The target is the flagellar protein FliT from Paraburkholderia.

Target sequence: MNANAQMNQAQLVERVYAMTLEIEEAVQLSDWRRASRLTSERSPLLHSIAVGQEPASLELIRRIRALDIARLDAARTAQTELSQEYHAAVAGMNAARQYQSMARY

Starting minibinder sequence: PPPPSRKEALLLAIAIFILIYYLATDYLYVFPRLVDDDDDDDDDDEEELSELSYYSRVAEAGAKEMMEIGDSL

Computed backbone of the complex, before any changes:
């Protein structure tokens, strides 16, 4: 439940940071399935980090936060672009179908 | 011409939503406790509230995008 996390907090923070770098790599490659999987796997580890970390660990935590904000912005942008591309494709199909229906000959 | 793959778009939208959801919830519920150096009781409350509102809207927008893609069948 919590014994390992308390004894290995510095190592836990380092592992979370390493996973954060893997998530960044996945986002850079647009591998959204891997990014989402890694983030879901990272979340329980991140929640296991106790308050009152040593200064070196706090520095890593701040870096993780900064990387997460940047990836959140990237993910939001990708989501908007995916929605726009999908709606444009649907609108194009509807227009083509209307032409086919009206231009029967 | 063949239509765009609706299943692929939906799967990508779900993956991005999951990513946003976890990043936003971690930011809202984990990092404030861990990085508490000077946010005890000063002007940081206003900045933190603005960030919470922003990330809540990102998660809501993601859910709406998934519903719109699903409705388009």
């Amino acid at each position: 439940m919590n014994a390992n996390a308390q004894m290995n907090q510095a190592q836990l923070v380092e592992r979370v940071y390493a996973m954060t770098l893997e998530i960044e790599e996945a986002v850079q490659l647009s591998d959204w399935r891997r990014a989402s999987r890694l983030t879901s796997e990272r979340s329980p580890l991140l929640h296991s980090i106790a308050v009152g970390q040593e200064p070196a660990s706090l520095e890593l935590i701040r870096r993780i936060r900064a990387l997460d904000i940047a990836r959140l912005d990237a993910a939001r942008t990708a989501q908007t672009e995916l929605s726009q591309e999908y709606h444009a494709a649907v609108a194009g199909m509807n227009a083509a179908r209307q032409y086919q229906s009206m231009a029967r000959y | 011409p063949p239509p765009p793959s609706r299943k692929e778009a939906l799967l990508l939208a779900i993956a991005i939503f999951i990513l946003i959801y976890y990043l936003a919830t971690d930011y809202l519920y984990v990092f404030p406790r861990l990085v508490d150096d000077d946010d005890d009781d000063d002007d940081d409350d206003e900045e933190e509230l603005s960030e919470l509102s922003y990330y809540s809207r990102v998660a809501e927008a993601g859910a709406k995008e998934m519903m719109e893609i699903g409705d388009s069948l």

Every structure and every judgment about binding here comes from computation, not experiment.

## Trial 1: F17Y + Y22H

F17Y + Y22H is predicted to strengthen binding and becomes the working design. Both edits lie in the binder's first helix. Tyr22 rests against the target's Thr39, Ser40 and Ser43, while the smaller His22 keeps Thr39 and Ser40. Binder Tyr17 only grazes target Gln79, as phenylalanine does. A compact polar ring may suit the hydroxyl-rich patch facing position 22, but the contacts do not clearly explain the gain.

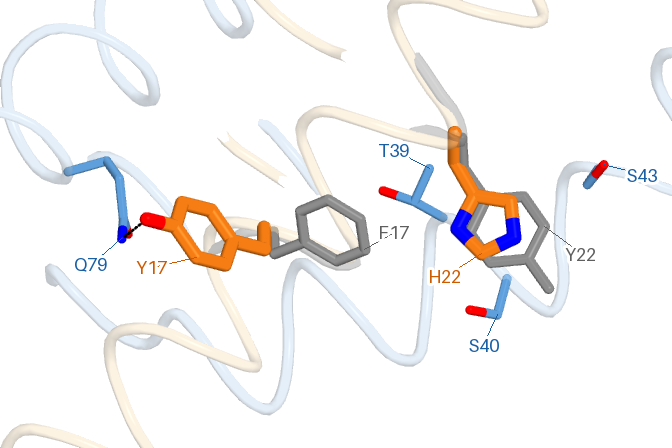
Y22H and F17Y with target Thr39, Ser40, Ser43 and Gln79; old side chains are gray, new ones orange and target residues blue. Dashes in these pictures mark polar contacts in a single prediction; some don't hold up in repeat predictions, and the text doesn't count them.

## Trial 2: L23R + V35M

L23R + V35M is expected to hurt binding badly and is dropped. In the working design, Leu23 sits among the target's Thr39, Asp68, Arg71 and Leu72, and Val35 meets target Arg62. The variant cannot be placed reliably on FliT. A long, charged arginine plausibly fits poorly in the leucine's site beside Arg71, though the methionine may contribute.

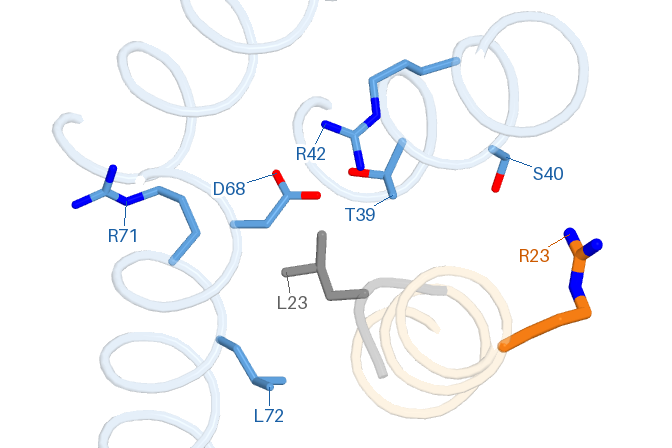
L23R, overlaid on the earlier design's pose, with target Thr39, Asp68, Arg71 and Leu72.

## Trial 3: Y17F + L19K + F31N

Y17F + L19K + F31N is predicted to weaken binding greatly, so the working design stands. Binder Leu19 lies against target Trp32, Ala35, Ser36 and Thr39, and binder Phe31 against target Leu46, Ile61, Ile64 and Arg65. Position 17 has little contact to lose. No dependable binding mode emerges, perhaps because lysine brings a charge into a largely nonpolar site while asparagine gives up the ring's packing.

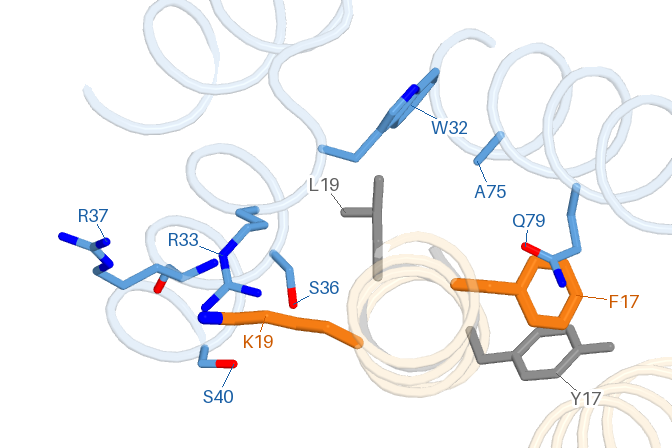
L19K and Y17F, overlaid on the earlier design's pose, with target Trp32, Ser36 and Gln79.

## Trial 4: L19F + I20T

L19F + I20T leaves predicted binding about the same and is not kept. Binder Phe19 retains target Trp32, Ala35 and Ser36, loses Thr39, and reaches Ile23, Val27, Arg71 and Ala75. Meanwhile, binder Ile20's contact with target Leu72, Ala75 and Gln79 shrinks to threonine's light touch on the first two. A gain at one position may offset a loss at the other.

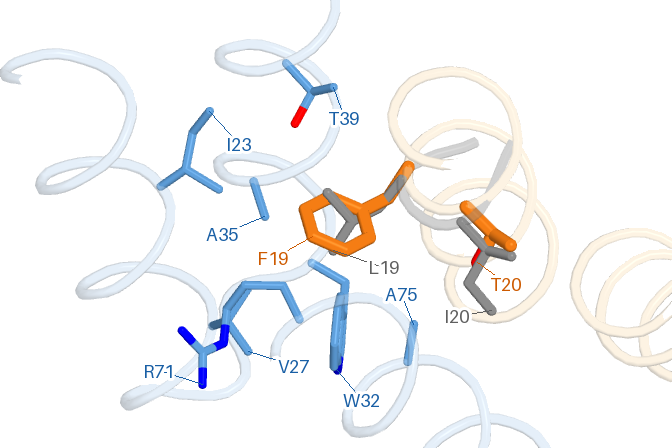
L19F and I20T with target Ile23, Val27, Trp32 and Ala75.

## Trial 5: R6K + Y17F + Y27I

R6K + Y17F + Y27I is expected neither to help nor to hurt appreciably, and is set aside. Binder Tyr27 contacts target Arg65 and Ile69, whereas Ile27 contacts Asp68 and Ile69. Binder position 6 trades packing against target Met93 for a brush with Tyr86, and position 17 loses its faint contact. The aromatic ring at 27 seems dispensable in this combination.

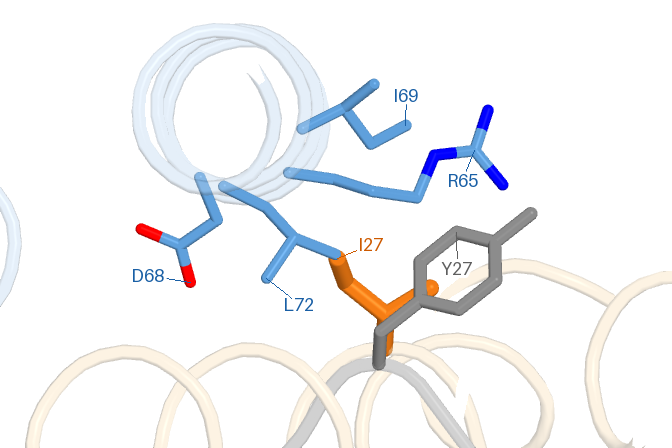
Y27I with target Arg65, Asp68, Ile69 and Leu72.

## Trial 6: A9Q + E51M + Y54L

With A9Q + E51M + Y54L, predicted binding is essentially unchanged, and the working design stays. Binder Gln9 settles against target Leu82, which alanine scarcely reaches. In the binder's second helix, Leu54 gives up Tyr54's contact with target Arg76, and position 51 makes no lasting contact either way. The gain and loss may cancel.

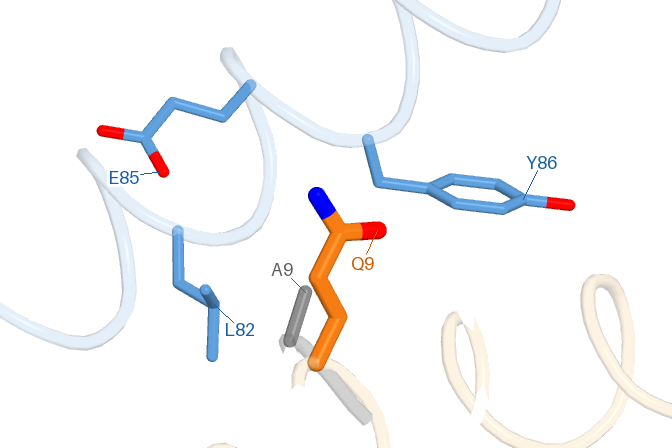
A9Q with target Leu82, Glu85 and Tyr86.

## Trial 7: L19S + V30I + F31Q

L19S + V30I + F31Q is predicted to weaken binding sharply and is discarded. The variant has no trustworthy placement, so only the old contacts guide us. Serine removes the leucine's nonpolar bulk beside target Trp32, and glutamine replaces the ring beside target Leu46 and Ile61. These changes probably matter more than the conservative edit at binder Val30, which faces target Leu46 and His47.

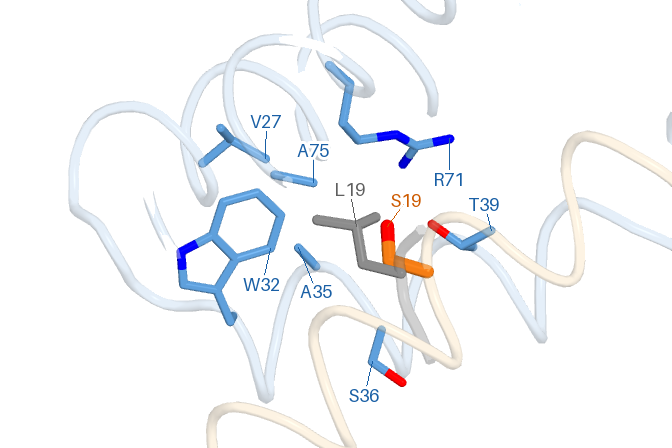
L19S with target Trp32, Ala35, Ser36 and Thr39.

## Trial 8: I16M + L34E + V35F

I16M + L34E + V35F is expected to hurt binding and is not adopted. Binder Ile16 nestles among target Trp32, Ala75, Ala78 and Gln79, Leu34 covers Ile49 and Val51 in a target loop, and Val35 meets target Arg62. The new contacts are uncertain. Glutamate seems a poor match for that nonpolar loop, but flexible methionine or bulky phenylalanine could also disturb the fit.

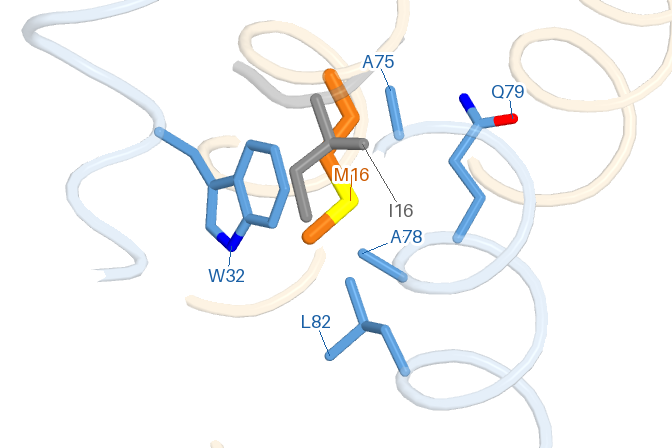
I16M with target Trp32, Ala75, Ala78 and Gln79.

## Trial 9: L19V + F31T + Y55I

L19V + F31T + Y55I is predicted to strengthen binding, and all three edits are carried forward. Binder Val19 keeps target Trp32, Ala35 and Ser36. Thr31 loses the phenylalanine's reach to target Ile61 and Ile64, but stays against Leu46 and Arg65 and hydrogen-bonds to the latter. Binder Ile55 keeps target Leu72 and lets go of Arg76. Elsewhere, the backbone of binder Tyr27 gains a hydrogen bond to target Arg65, and binder Ala24 meets target Leu72.

Smaller side chains may let the helix settle differently. Since position 31 accepts a polar residue here, the losses in trials 3 and 7 may owe more to polarity at position 19.

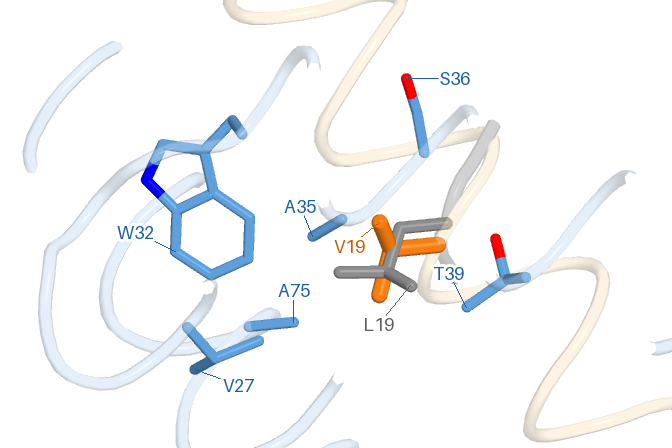
L19V with target Trp32, Ala35 and Ser36.

## Trial 10: Y54W + E68Q

Y54W + E68Q makes little difference to expected binding and is left out. Binder Tyr54 now has no consistent contact, and tryptophan merely skims target Ile69, Leu72, Asp73 and Arg76. Binder Gln68 loses the glutamate's faint touch on target His87. A large ring apparently adds little when it only brushes the surface.

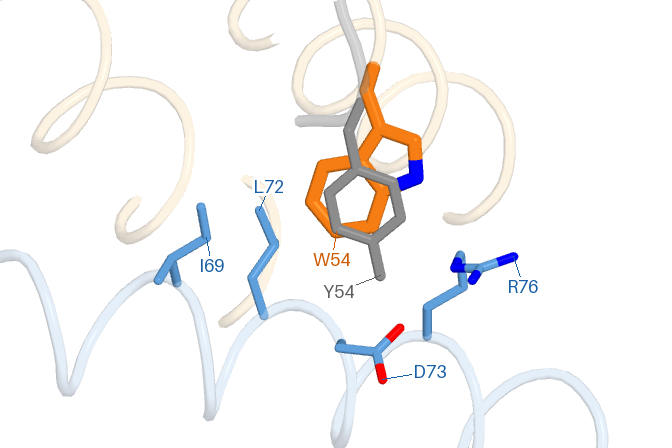
Y54W with target Ile69, Leu72, Asp73 and Arg76.

## Trial 11: I16Q + L34N

I16Q + L34N is predicted to weaken binding severely and is rejected. Polar amides replace binder Ile16, beside target Trp32 and Ala75, and binder Leu34, against target Ile49, Val51 and Ile61. No reliable bound arrangement remains. Lost hydrophobic packing is the likely cause, though, as in trial 8, these positions change together and their shares are unknown.

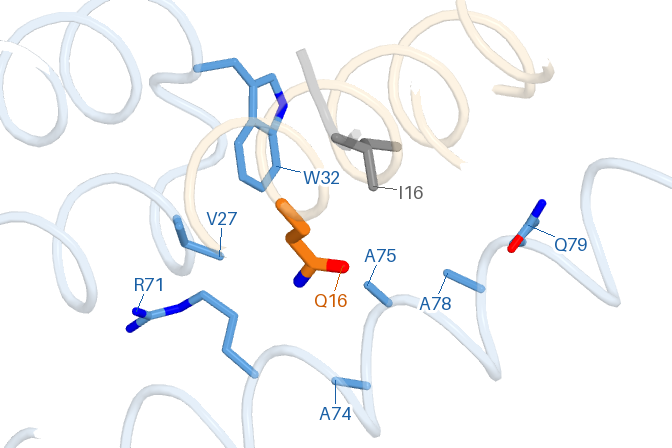
I16Q with target Trp32, Ala75, Ala78 and Gln79.

## Trial 12: L23A + D36E + S72R

L23A + D36E + S72R is expected to hurt binding greatly, leaving the working design in place. Binder Asp36 has no stable target contact and Ser72 only grazes target Tyr86, whereas Leu23 fills the space among target Thr39, Asp68, Arg71 and Leu72. The variant's placement is uncertain, but alanine probably leaves that space underfilled. Together with trial 2, this suggests that both size and nonpolar character matter there.

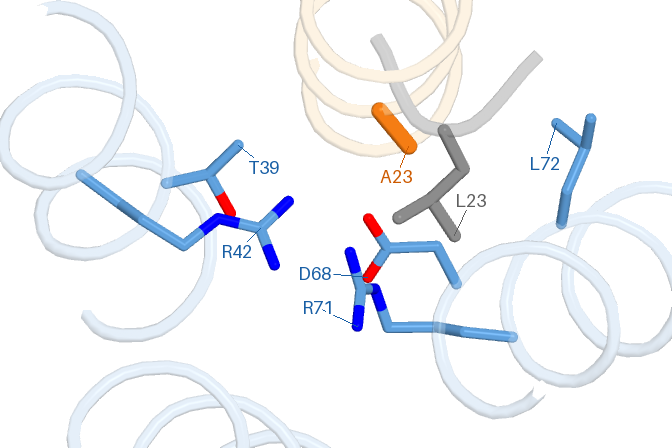
L23A with target Thr39, Asp68, Arg71 and Leu72.

## Trial 13: L11E + E60R

L11E + E60R is expected to help binding and joins the working design. Binder Leu11 hardly reaches target Arg33, but Glu11 forms a salt bridge with it. Binder position 60 stays off the interface. Other contacts shift: binder Tyr17 gains target Gln79, and binder Ile20 and Ile55 gain target Arg76 as Val58 loses it. The new charge pair is a plausible explanation, although it is not tested alone.

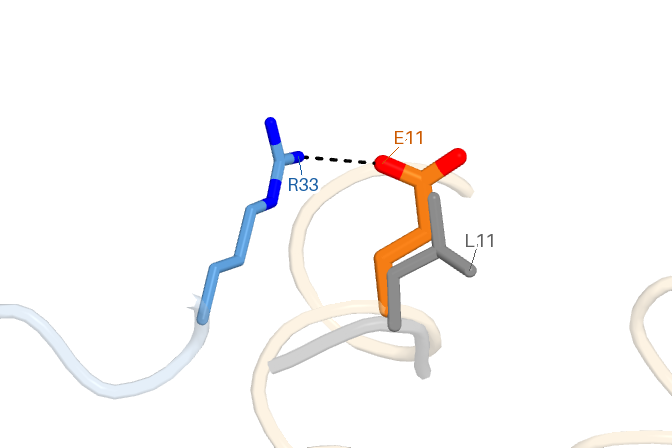
L11E with target Arg33.

## Trial 14: A9M + E51R + Y54E

A9M + E51R + Y54E is predicted to strengthen binding and is retained. Where alanine makes only glancing contact, binder Met9 lies against target Leu82, Glu85 and Tyr86, and binder Arg6 now meets Tyr86 too. Binder Glu54 makes no lasting contact, while Arg51 brings a like charge near target Arg76. Methionine's long nonpolar chain may contribute enough to outweigh that repulsion.

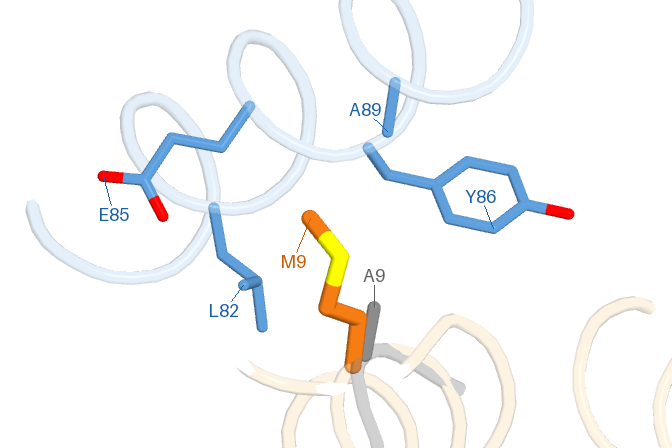
A9M with target Leu82, Glu85, Tyr86 and Ala89.

## Trial 15: V30I + M66A + I69E

V30I + M66A + I69E is expected to help binding, giving a new working design. Binder Ile30 keeps target Leu46 and exchanges His47 for Arg65, while neighboring Thr31 stops packing against that arginine. Binder Glu69 lies against target Tyr86 and hydrogen-bonds to it, where isoleucine has no steady partner. Position 66 remains out of contact. Either new interaction could account for the gain, and V30I looks less likely to explain the loss in trial 7.

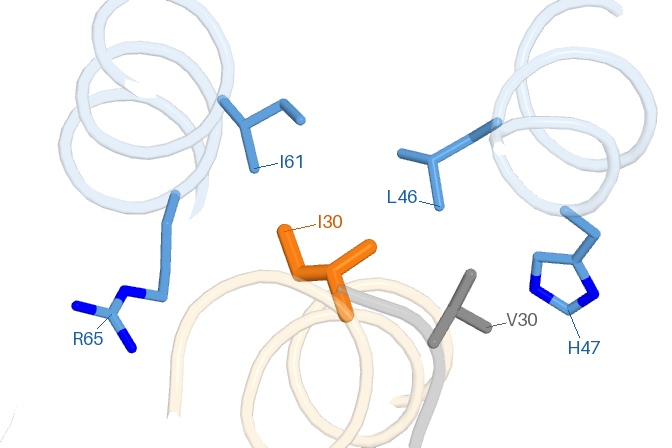
V30I with target Leu46, His47, Ile61 and Arg65.

## Trial 16: D26V + R51Y

D26V + R51Y is predicted to weaken binding greatly and is not kept. Binder Asp26 forms a salt bridge with target Arg42 and hydrogen bonds to Ser43 and His47. Valine can make none of these and retains only the contact with Leu46. Binder Leu34 also leaves target Ile49 and Val51. Tyr51 on the binder replaces a like-charge approach to target Arg76 with a hydrogen bond, and new bonds form to the backbone of target Ile49, but these apparently cannot repay the loss of the aspartate's network.

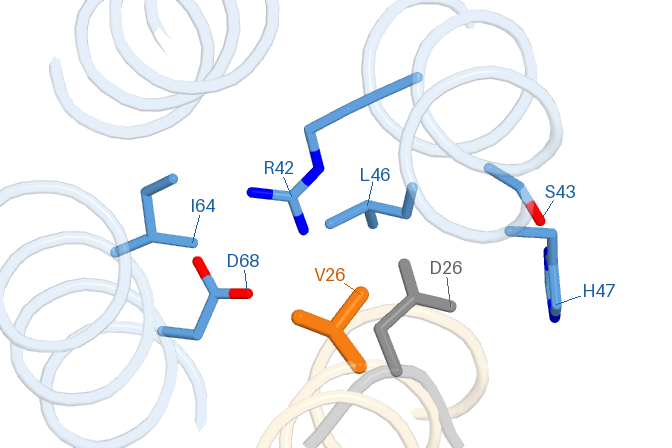
D26V with target Arg42, Ser43, Leu46 and His47.

## The resulting design

The best design is the working design from trial 15, which carries the edits of trials 1, 9, 13, 14 and 15. It is predicted to bind far more strongly than the starting design, and its interface is modelled with confidence.

Final sequence: PPPPSRKEMLELAIAIYIVIYHLATDYLYITPRLVDDDDDDDDDDEEELSRLSEISRVARAGAKEAMEEGDSL

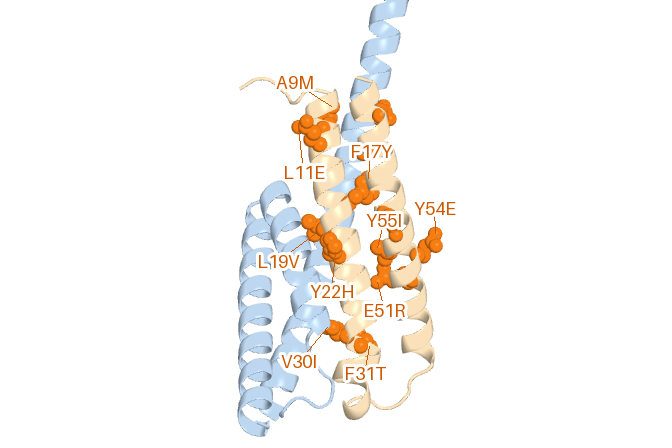
The final complex, with the target pale blue, the binder pale orange and side chains that differ from the start as orange spheres.

## What FliT wants from a binder

The predictions favor a first helix with a nonpolar face: Ile16 and a hydrophobic residue at 19 beside target Trp32, Ile20 and Leu23 beside target Leu72, Ile30 on target Leu46, and Leu34 on the target's Ile49 and Val51. Valine is large enough at 19, and position 31 need not be aromatic. Within that face, they favor Asp26, whose carboxylate matches target Arg42, Ser43 and His47.

Toward the edges, the favored designs place Met9 against target Leu82 and Tyr86, and Glu69 within hydrogen-bonding reach of Tyr86. Binder Glu11 can pair with target Arg33, although that bridge is not among the final model's contacts.

The predictions argue against charged or polar residues at binder positions 16, 19 and 34, arginine or alanine at 23, and a nonpolar residue at 26. Because every trial combines edits, each of these preferences remains an inference.